Designing a minibinder for an AraC effector-binding domain-containing protein

Target sequence: MQPRIETIAAKTLVGMRLTMSLTHNRTSDLWRAFMPLRHQIANQLSTELISLQTYPAGYFDAFNPAVEFEKWALAEMSDVGNVPDKMQAFTLPGGLYAVFLDKGSSSDTRTIQYIFTTWLPASAYELDHRPHFEVLGANYKNADPHSEEEIWIPIRPKTMAIPI

Starting binder sequence: MKKKEEVEIEFEFKGVEIYIKIILIGPNKVEIEIEHDDEDDGRNLVVAIIQWIKNLLAEPKEYNLKSLKKVKKEFKKQFKEYEKEMKKKK

The two are predicted to dock like this:
Amino acid sequence: MQPRIETIAAKTLVGMRLTMSLTHNRTSDLWRAFMPLRHQIANQLSTELISLQTYPAGYFDAFNPAVEFEKWALAEMSDVGNVPDKMQAFTLPGGLYAVFLDKGSSSDTRTIQYIFTTWLPASAYELDHRPHFEVLGANYKNADPHSEEEIWIPIRPKTMAIPI
Amino acid sequence: MKKKEEVEIEFEFKGVEIYIKIILIGPNKVEIEIEHDDEDDGRNLVVAIIQWIKNLLAEPKEYNLKSLKKVKKEFKKQFKEYEKEMKKKK
């Protein structure tokens, strides 16, 4: 599996967020709230939707599924105009990303496992301190094995650590 | 050709059985395989497990069966501590 490598400018996204944990996951509640309201986004650049999560500092330092993080349901906006009353703006950091096409239902974790266990360790890159996210485009089909989406992984070149 | 050295971790999280295999594939290389039957939340859980295991491998050094067994022991210890804390909260 080969990703495409993208460099992008920062993007203005608009949508809804919800605090949750792996112990008390609220992802379905987030999307159930967002989808009826998404048409309120007046300056949406495309029909693509973005699923994104942000983690507190140190989240991955020790195993604790009860630690809270944020999930976002988002759409890209051309500029920060009239953000809907129940929504918030989110600035997606620019920079280098590896982009993988994920085929299958969202319960199929084989692609995300490959990325983190095989591709990234073997690449010239390491994970950067920016959000990773999924882009739900025209070929996304809920609960369908023929569904397609993009997985966006923030990357940076590996640090050279060889003194002479 | 010799059989690869590995450790396996099995646990249950929110009613879902999770199987983790850490396979030695070179002096500084492991392969991590995760099997689960979770229909929800699988991506976030899988990414978190992989990152927690990599943090237990602290530094890039030669990996061997002994170091993989230490990772397994520490992971299971942390999971038991998590389960104990969750029982206190009902």

All structures and binding effects described here are computed predictions, not experimental measurements.

Design 1. The starting binder receives E39L and Y82F. Loop residue E39 grazes target S107, while Y82, in helix 2, hydrogen-bonds to target T23 and rests on P65. Against the starting sequence, the predicted advantage goes to the variant. L39 remains peripheral, and F82 trades the hydrogen bond for packing against target T23, P65 and A66, which may suit this largely nonpolar patch. This becomes the parent sequence, the best so far, on which further mutations are made.

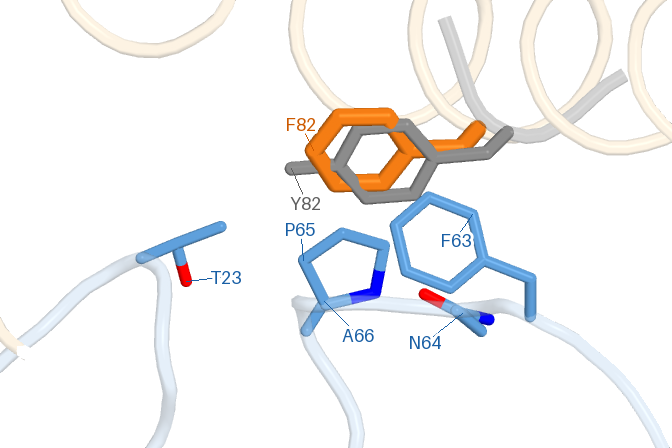
Y82F near target T23, P65 and A66, with the old side chain gray, the new one orange and target residues blue. These views use one predicted model apiece and draw its polar contacts as dashes; the text goes by what most predictions agree on, which may be fewer bonds.

Design 2. R43N replaces a helix 1 arginine that forms salt bridges with target D102 and E149, and F82N removes the ring lying on T23, P65 and A66. Interaction with the target is predicted to be essentially unaffected. N43 hydrogen-bonds to target E134 and N82 still touches P65, perhaps offsetting the losses. The parent sequence stays.

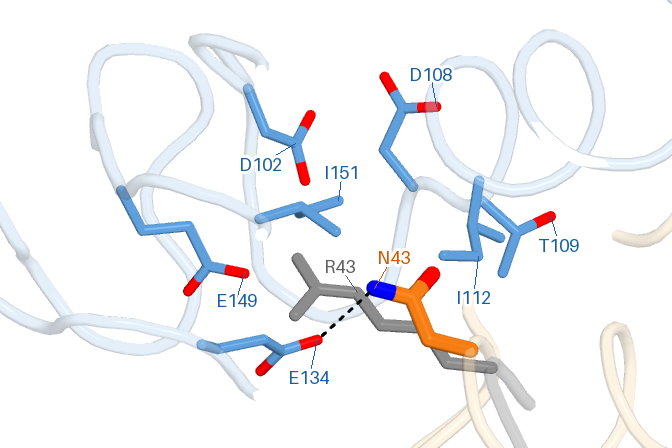
R43N near target D102, E134 and E149.

Design 3. Consider A48E and I50R in helix 1, where A48 touches target F63 and I50 lies against Q113, F116 and T117. Relative to the parent sequence, predicted affinity is sharply lowered. E48 hydrogen-bonds to target Q53, Y55 and Y59, but R50 retains only F116. Lost packing and the cost of burying charge among aromatic rings are plausible causes.

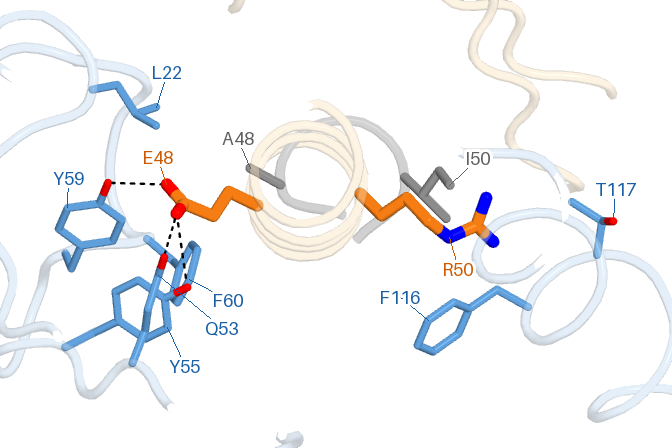
A48E and I50R with target Y55, Y59, F60 and F116.

Design 4. I34T, N44H and F75H alter strand 3 and both helices. I34 packs against target Q113 and bonds to it through the backbone, N44 hydrogen-bonds to target Y55, and F75 rests on F63. Modelled binding is far down on the parent sequence. H44 keeps its bond and reaches target L22 and F69, but T34 swaps packing for a hydrogen bond and H75 scarcely meets F63. The loss of nonpolar surface probably outweighs the gains.

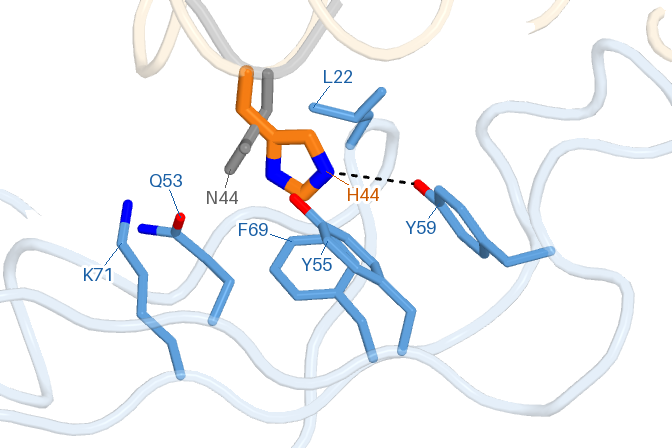
N44H among target L22, Q53, Y55 and F69.

Design 5. The binder is changed by V47M and Q78M. V47, in helix 1, contacts target I112 and F116, and Q78, in helix 2, touches A62 and bonds to the F63 backbone. No net effect on binding is predicted. M47 meets target Y55, F60 and F116, and M78 packs against A62 and F63, apparently an even exchange. Neither is kept.

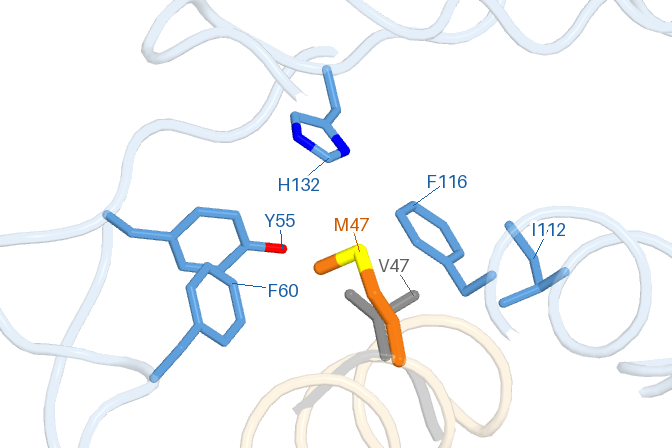
V47M near target Y55, F60, I112 and F116.

Design 6. K14G removes a loop side chain that lies on target T23, at a residue bonded to the L22 backbone, and Q78I replaces the glutamine bonded to the F63 backbone. The predicted advantage lies with the parent sequence. G14 makes no lasting contact, while I78 still touches target F63. Since methionine was tolerated at 78, the lost loop anchor is a likely cause, though isoleucine's branching may also matter.

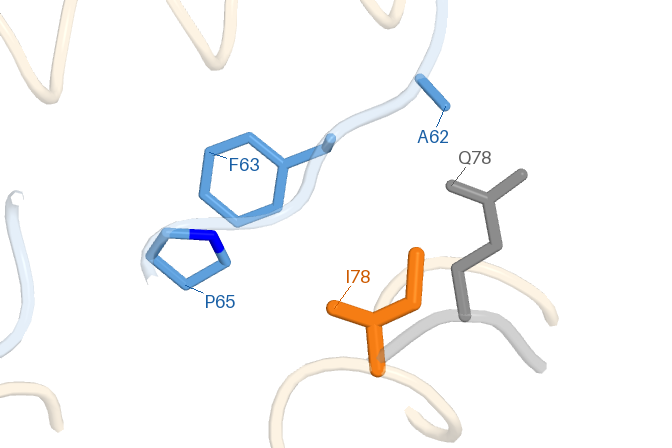
Q78I beside target A62 and F63.

Design 7. I49A and I50G shorten neighbouring helix 1 residues, the first packed against target F63, the second against Q113, F116 and T117. Binding is predicted to be strongly disfavoured. Neither replacement holds a steady target contact, so hydrophobic burial probably falls, and glycine may also loosen the helix.

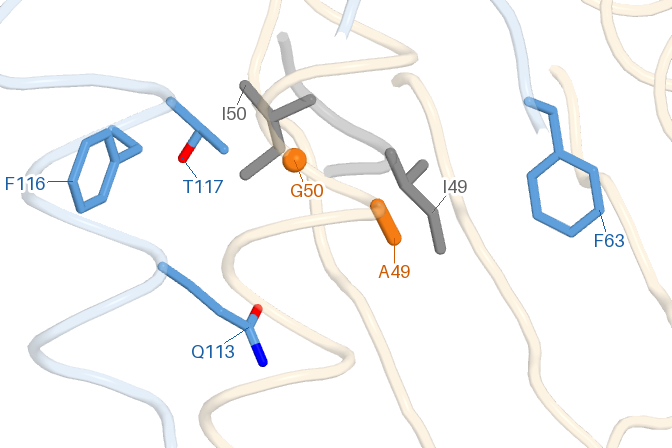
I49A and I50G with target F63, Q113, F116 and T117.

Design 8. Consider L39N, at the fringe near target S107, and F82L, on the T23, P65 and A66 patch. Computed affinity is lowered relative to the parent sequence. N39 stays marginal, and L82 shifts toward target F63, N64 and P65, leaving T23 and A66. Asparagine also gave those up in the tied design 2, so that loss alone is an incomplete explanation.

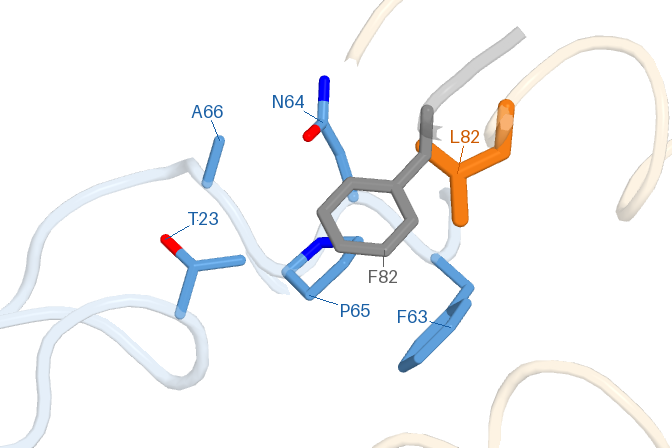
F82L near target T23, F63, N64, P65 and A66.

Design 9. R43Y and N55W replace the arginine paired with target D102 and E149 and a helix 1 asparagine bonded to the F60 backbone. Predicted binding is down on the parent sequence. Y43 hydrogen-bonds to target D102, and W55 bonds to and rests on D61. The salt bridges go, but they also went in design 2, so poor accommodation of either bulky ring may contribute.

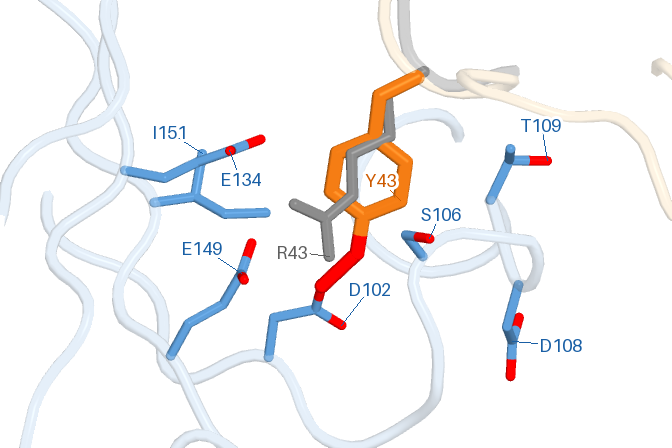
R43Y near target D102, T109, E134 and E149.

Design 10. Helix 1 is changed by V47L and W52Y, where V47 touches target I112 and F116, and W52 touches A62 and F63. What follows is a predicted enhancement of binding. L47 bridges target F60 and F116, while Y52 spans D61, A62 and F63. Either may fit the surface more closely, but their effects cannot be separated. Both enter the parent sequence.

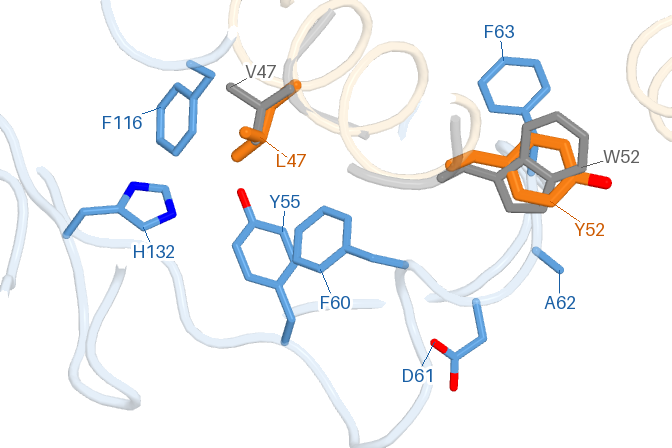
V47L and W52Y with target F60, D61, F63 and F116.

Design 11. I34P and I50K replace isoleucines that both contact target Q113, with I50 also reaching F116 and T117. The parent sequence has a large predicted advantage. The variant cannot be placed on the target with confidence, so its contacts are unknown. Proline may disrupt strand 3 and its backbone bonding, while lysine brings charge to a hydrophobic contact.

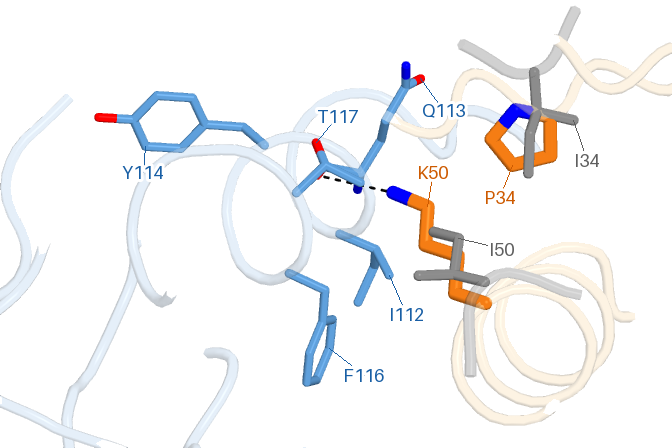
I34P and I50K with target Q113, F116 and T117.

Design 12. L39R alters the loop residue skimming target S107, and N55D alters the asparagine now bonded to the F60 backbone and to D61. Interaction with the target is predicted to be disfavoured. R39 finds no stable partner, and D55 sits close to target D61, where like charges probably repel.

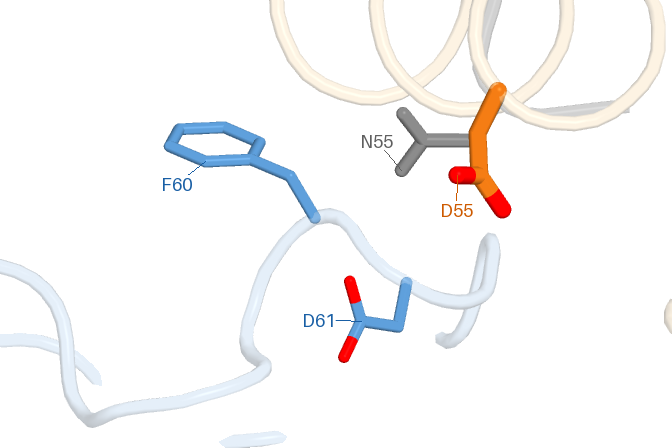
N55D beside target F60 and D61.

Design 13. Consider I34A and D41E. I34 contacts target Q113, and loop residue D41 touches L22 and forms a salt bridge with K71. Predicted affinity falls far below that of the parent sequence. A34 keeps its contacts, and E41 keeps the bridge while moving from target L22 to N25 and T27. These shifts hardly explain so large a drop, though a smaller residue at 34 might weaken the binder's core.

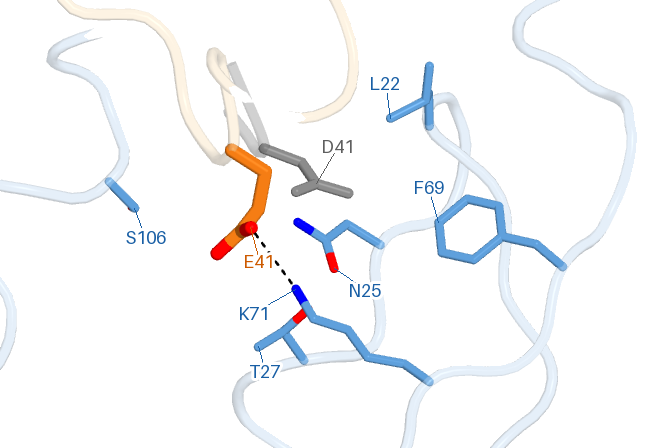
D41E near target L22, N25, T27 and K71.

Design 14. K54L replaces a helix 1 lysine bonded to the target F116 backbone, and F82W enlarges the ring on T23, P65 and A66. Modelled binding is down against the parent sequence. L54 loses the bond and only brushes target F116, and W82 retains just P65. Leucine has no side-chain donor, and tryptophan may be too large for the patch.

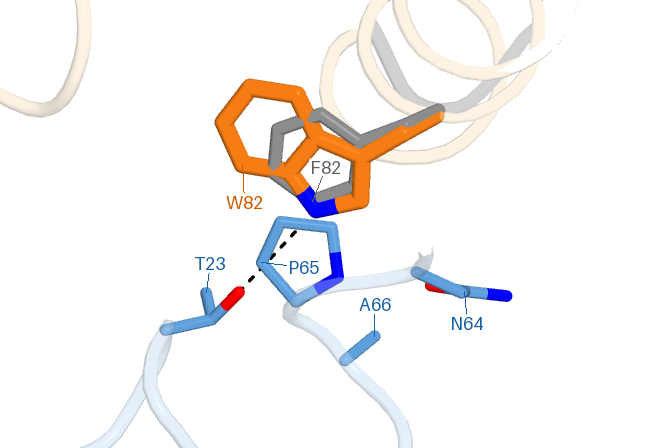
F82W near target T23, P65 and A66.

Design 15. The binder is changed by L47F, between target F60 and F116, and F79Y, in helix 2 against F63. The prediction is no net change in binding. F47 additionally reaches target Y55 and H132, and Y79 stays on F63. Leucine may already provide the useful burial, so the parent sequence stands.

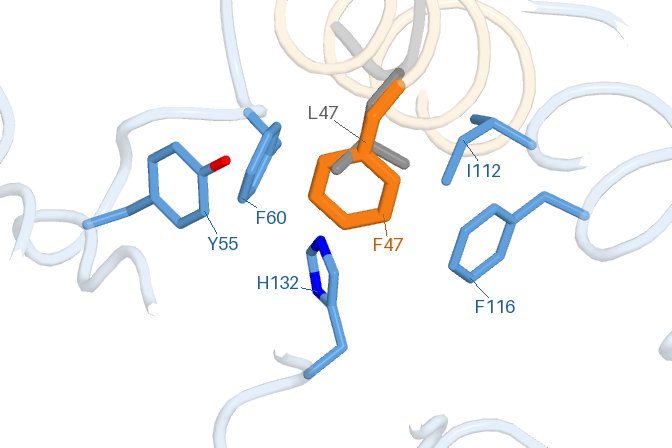
L47F among target Y55, F60, F116 and H132.

Design 16. L47M varies the same contact with target F60 and F116, and M86Y replaces a helix 2 residue resting on T23. Against the parent sequence, predicted binding is a tie. M47 adds target Y55 and Y86 remains on T23, suggesting that both sites accept several sizeable side chains. Neither is carried forward.

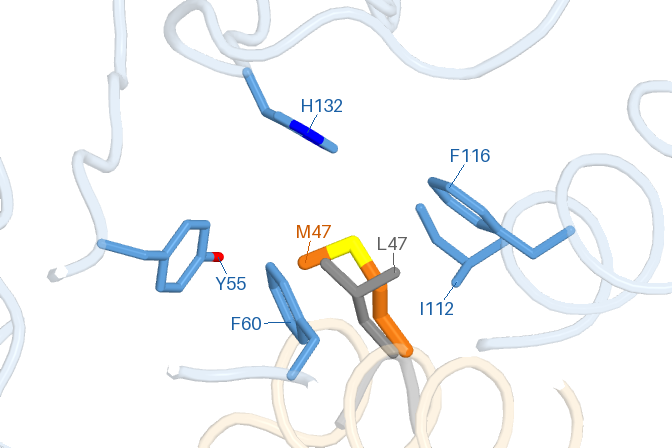
L47M among target Y55, F60 and F116.

Design 17. A48L, N55Y and E62A come together. A48 touches target F63, N55 bonds to target F60 and D61, and binder loop residue E62 has no steady target contact. Interaction with the target is predicted to be favoured. L48 nestles among target Y59, F60 and F63, binder Y55 trades hydrogen bonds for packing on D61, and binder A62 stays off the interface. Filling the aromatic pocket without charge is a plausible reason, although no mutation is isolated. All three join the parent sequence.

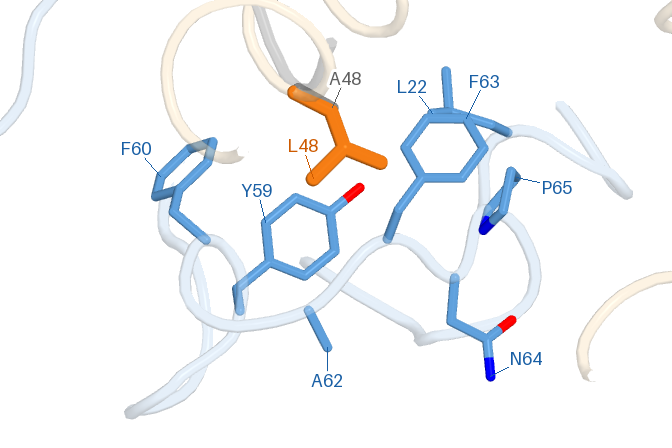
A48L among target Y59, F60 and F63.

Design 18. Consider F13Y, Q51L and M86E. F13, in strand 1, lies on target L22, T23 and P65, Q51 in helix 1 touches F60, and M86 touches T23. Predicted affinity is neither clearly raised nor lowered. Y13 bonds to the target L22 backbone but packs only on P65, L51 adds F116, and E86 barely reaches T23 and A66. Gains and losses may cancel, and the parent sequence stays.

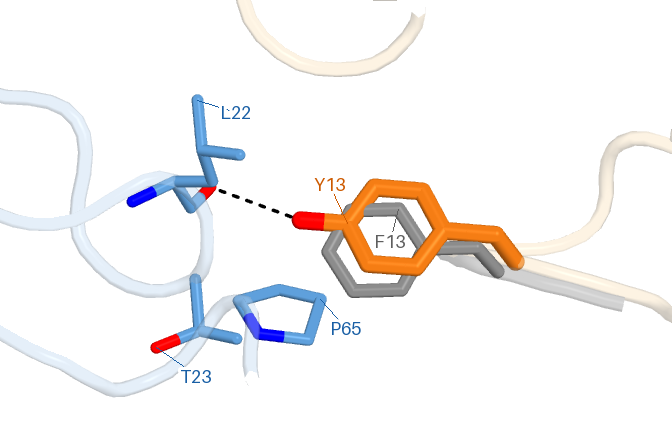
F13Y near target L22, T23 and P65.

The best overall is design 17, carrying E39L, V47L, A48L, W52Y, N55Y, E62A and Y82F. Its interface is modelled with confidence, and it is predicted to bind far better than the starting sequence.

Final binder sequence: MKKKEEVEIEFEFKGVEIYIKIILIGPNKVEIEIEHDDLDDGRNLVLLIIQYIKYLLAEPKAYNLKSLKKVKKEFKKQFKEFEKEMKKKK

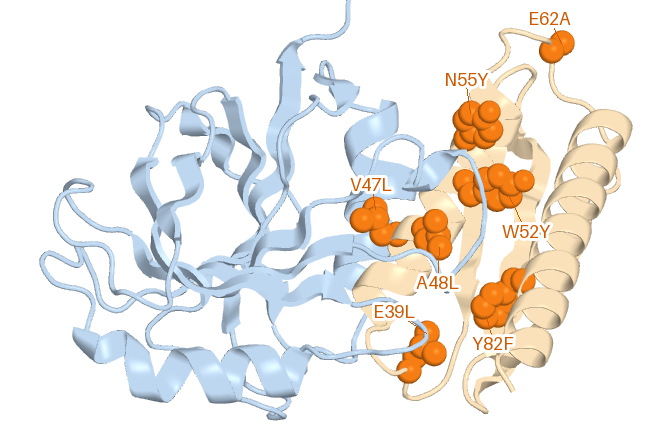
The final complex, with the target pale blue, the binder pale orange and side chains that differ from the start as orange spheres.

The predictions favour a hydrophobic helix 1 set against the target's aromatic residues. Binder L47 and L48 cover target Y55, Y59, F60, F63 and F116, with methionine or phenylalanine also tolerated at 47. Binder L45, I49, Y52, F75 and F79 surround target F63, and F13 and F82 cover T23 and P65. Binder I34 and I50, facing target Q113 and, for I50, F116 and T117, look most worth preserving: every design replacing either fares far worse, although always alongside other mutations.

Around this core, the models favour retaining the hydrogen bonds from binder K14 and K54 to the target backbone and the D41 salt bridge to target K71. Binder R43 complements acidic target D102 and E149, but asparagine appears acceptable there. The predictions argue against charge at binder positions 48 and 50, an acid at 55 facing target D61, glycine or proline in the central contacts, and extra bulk added merely to touch more of the target.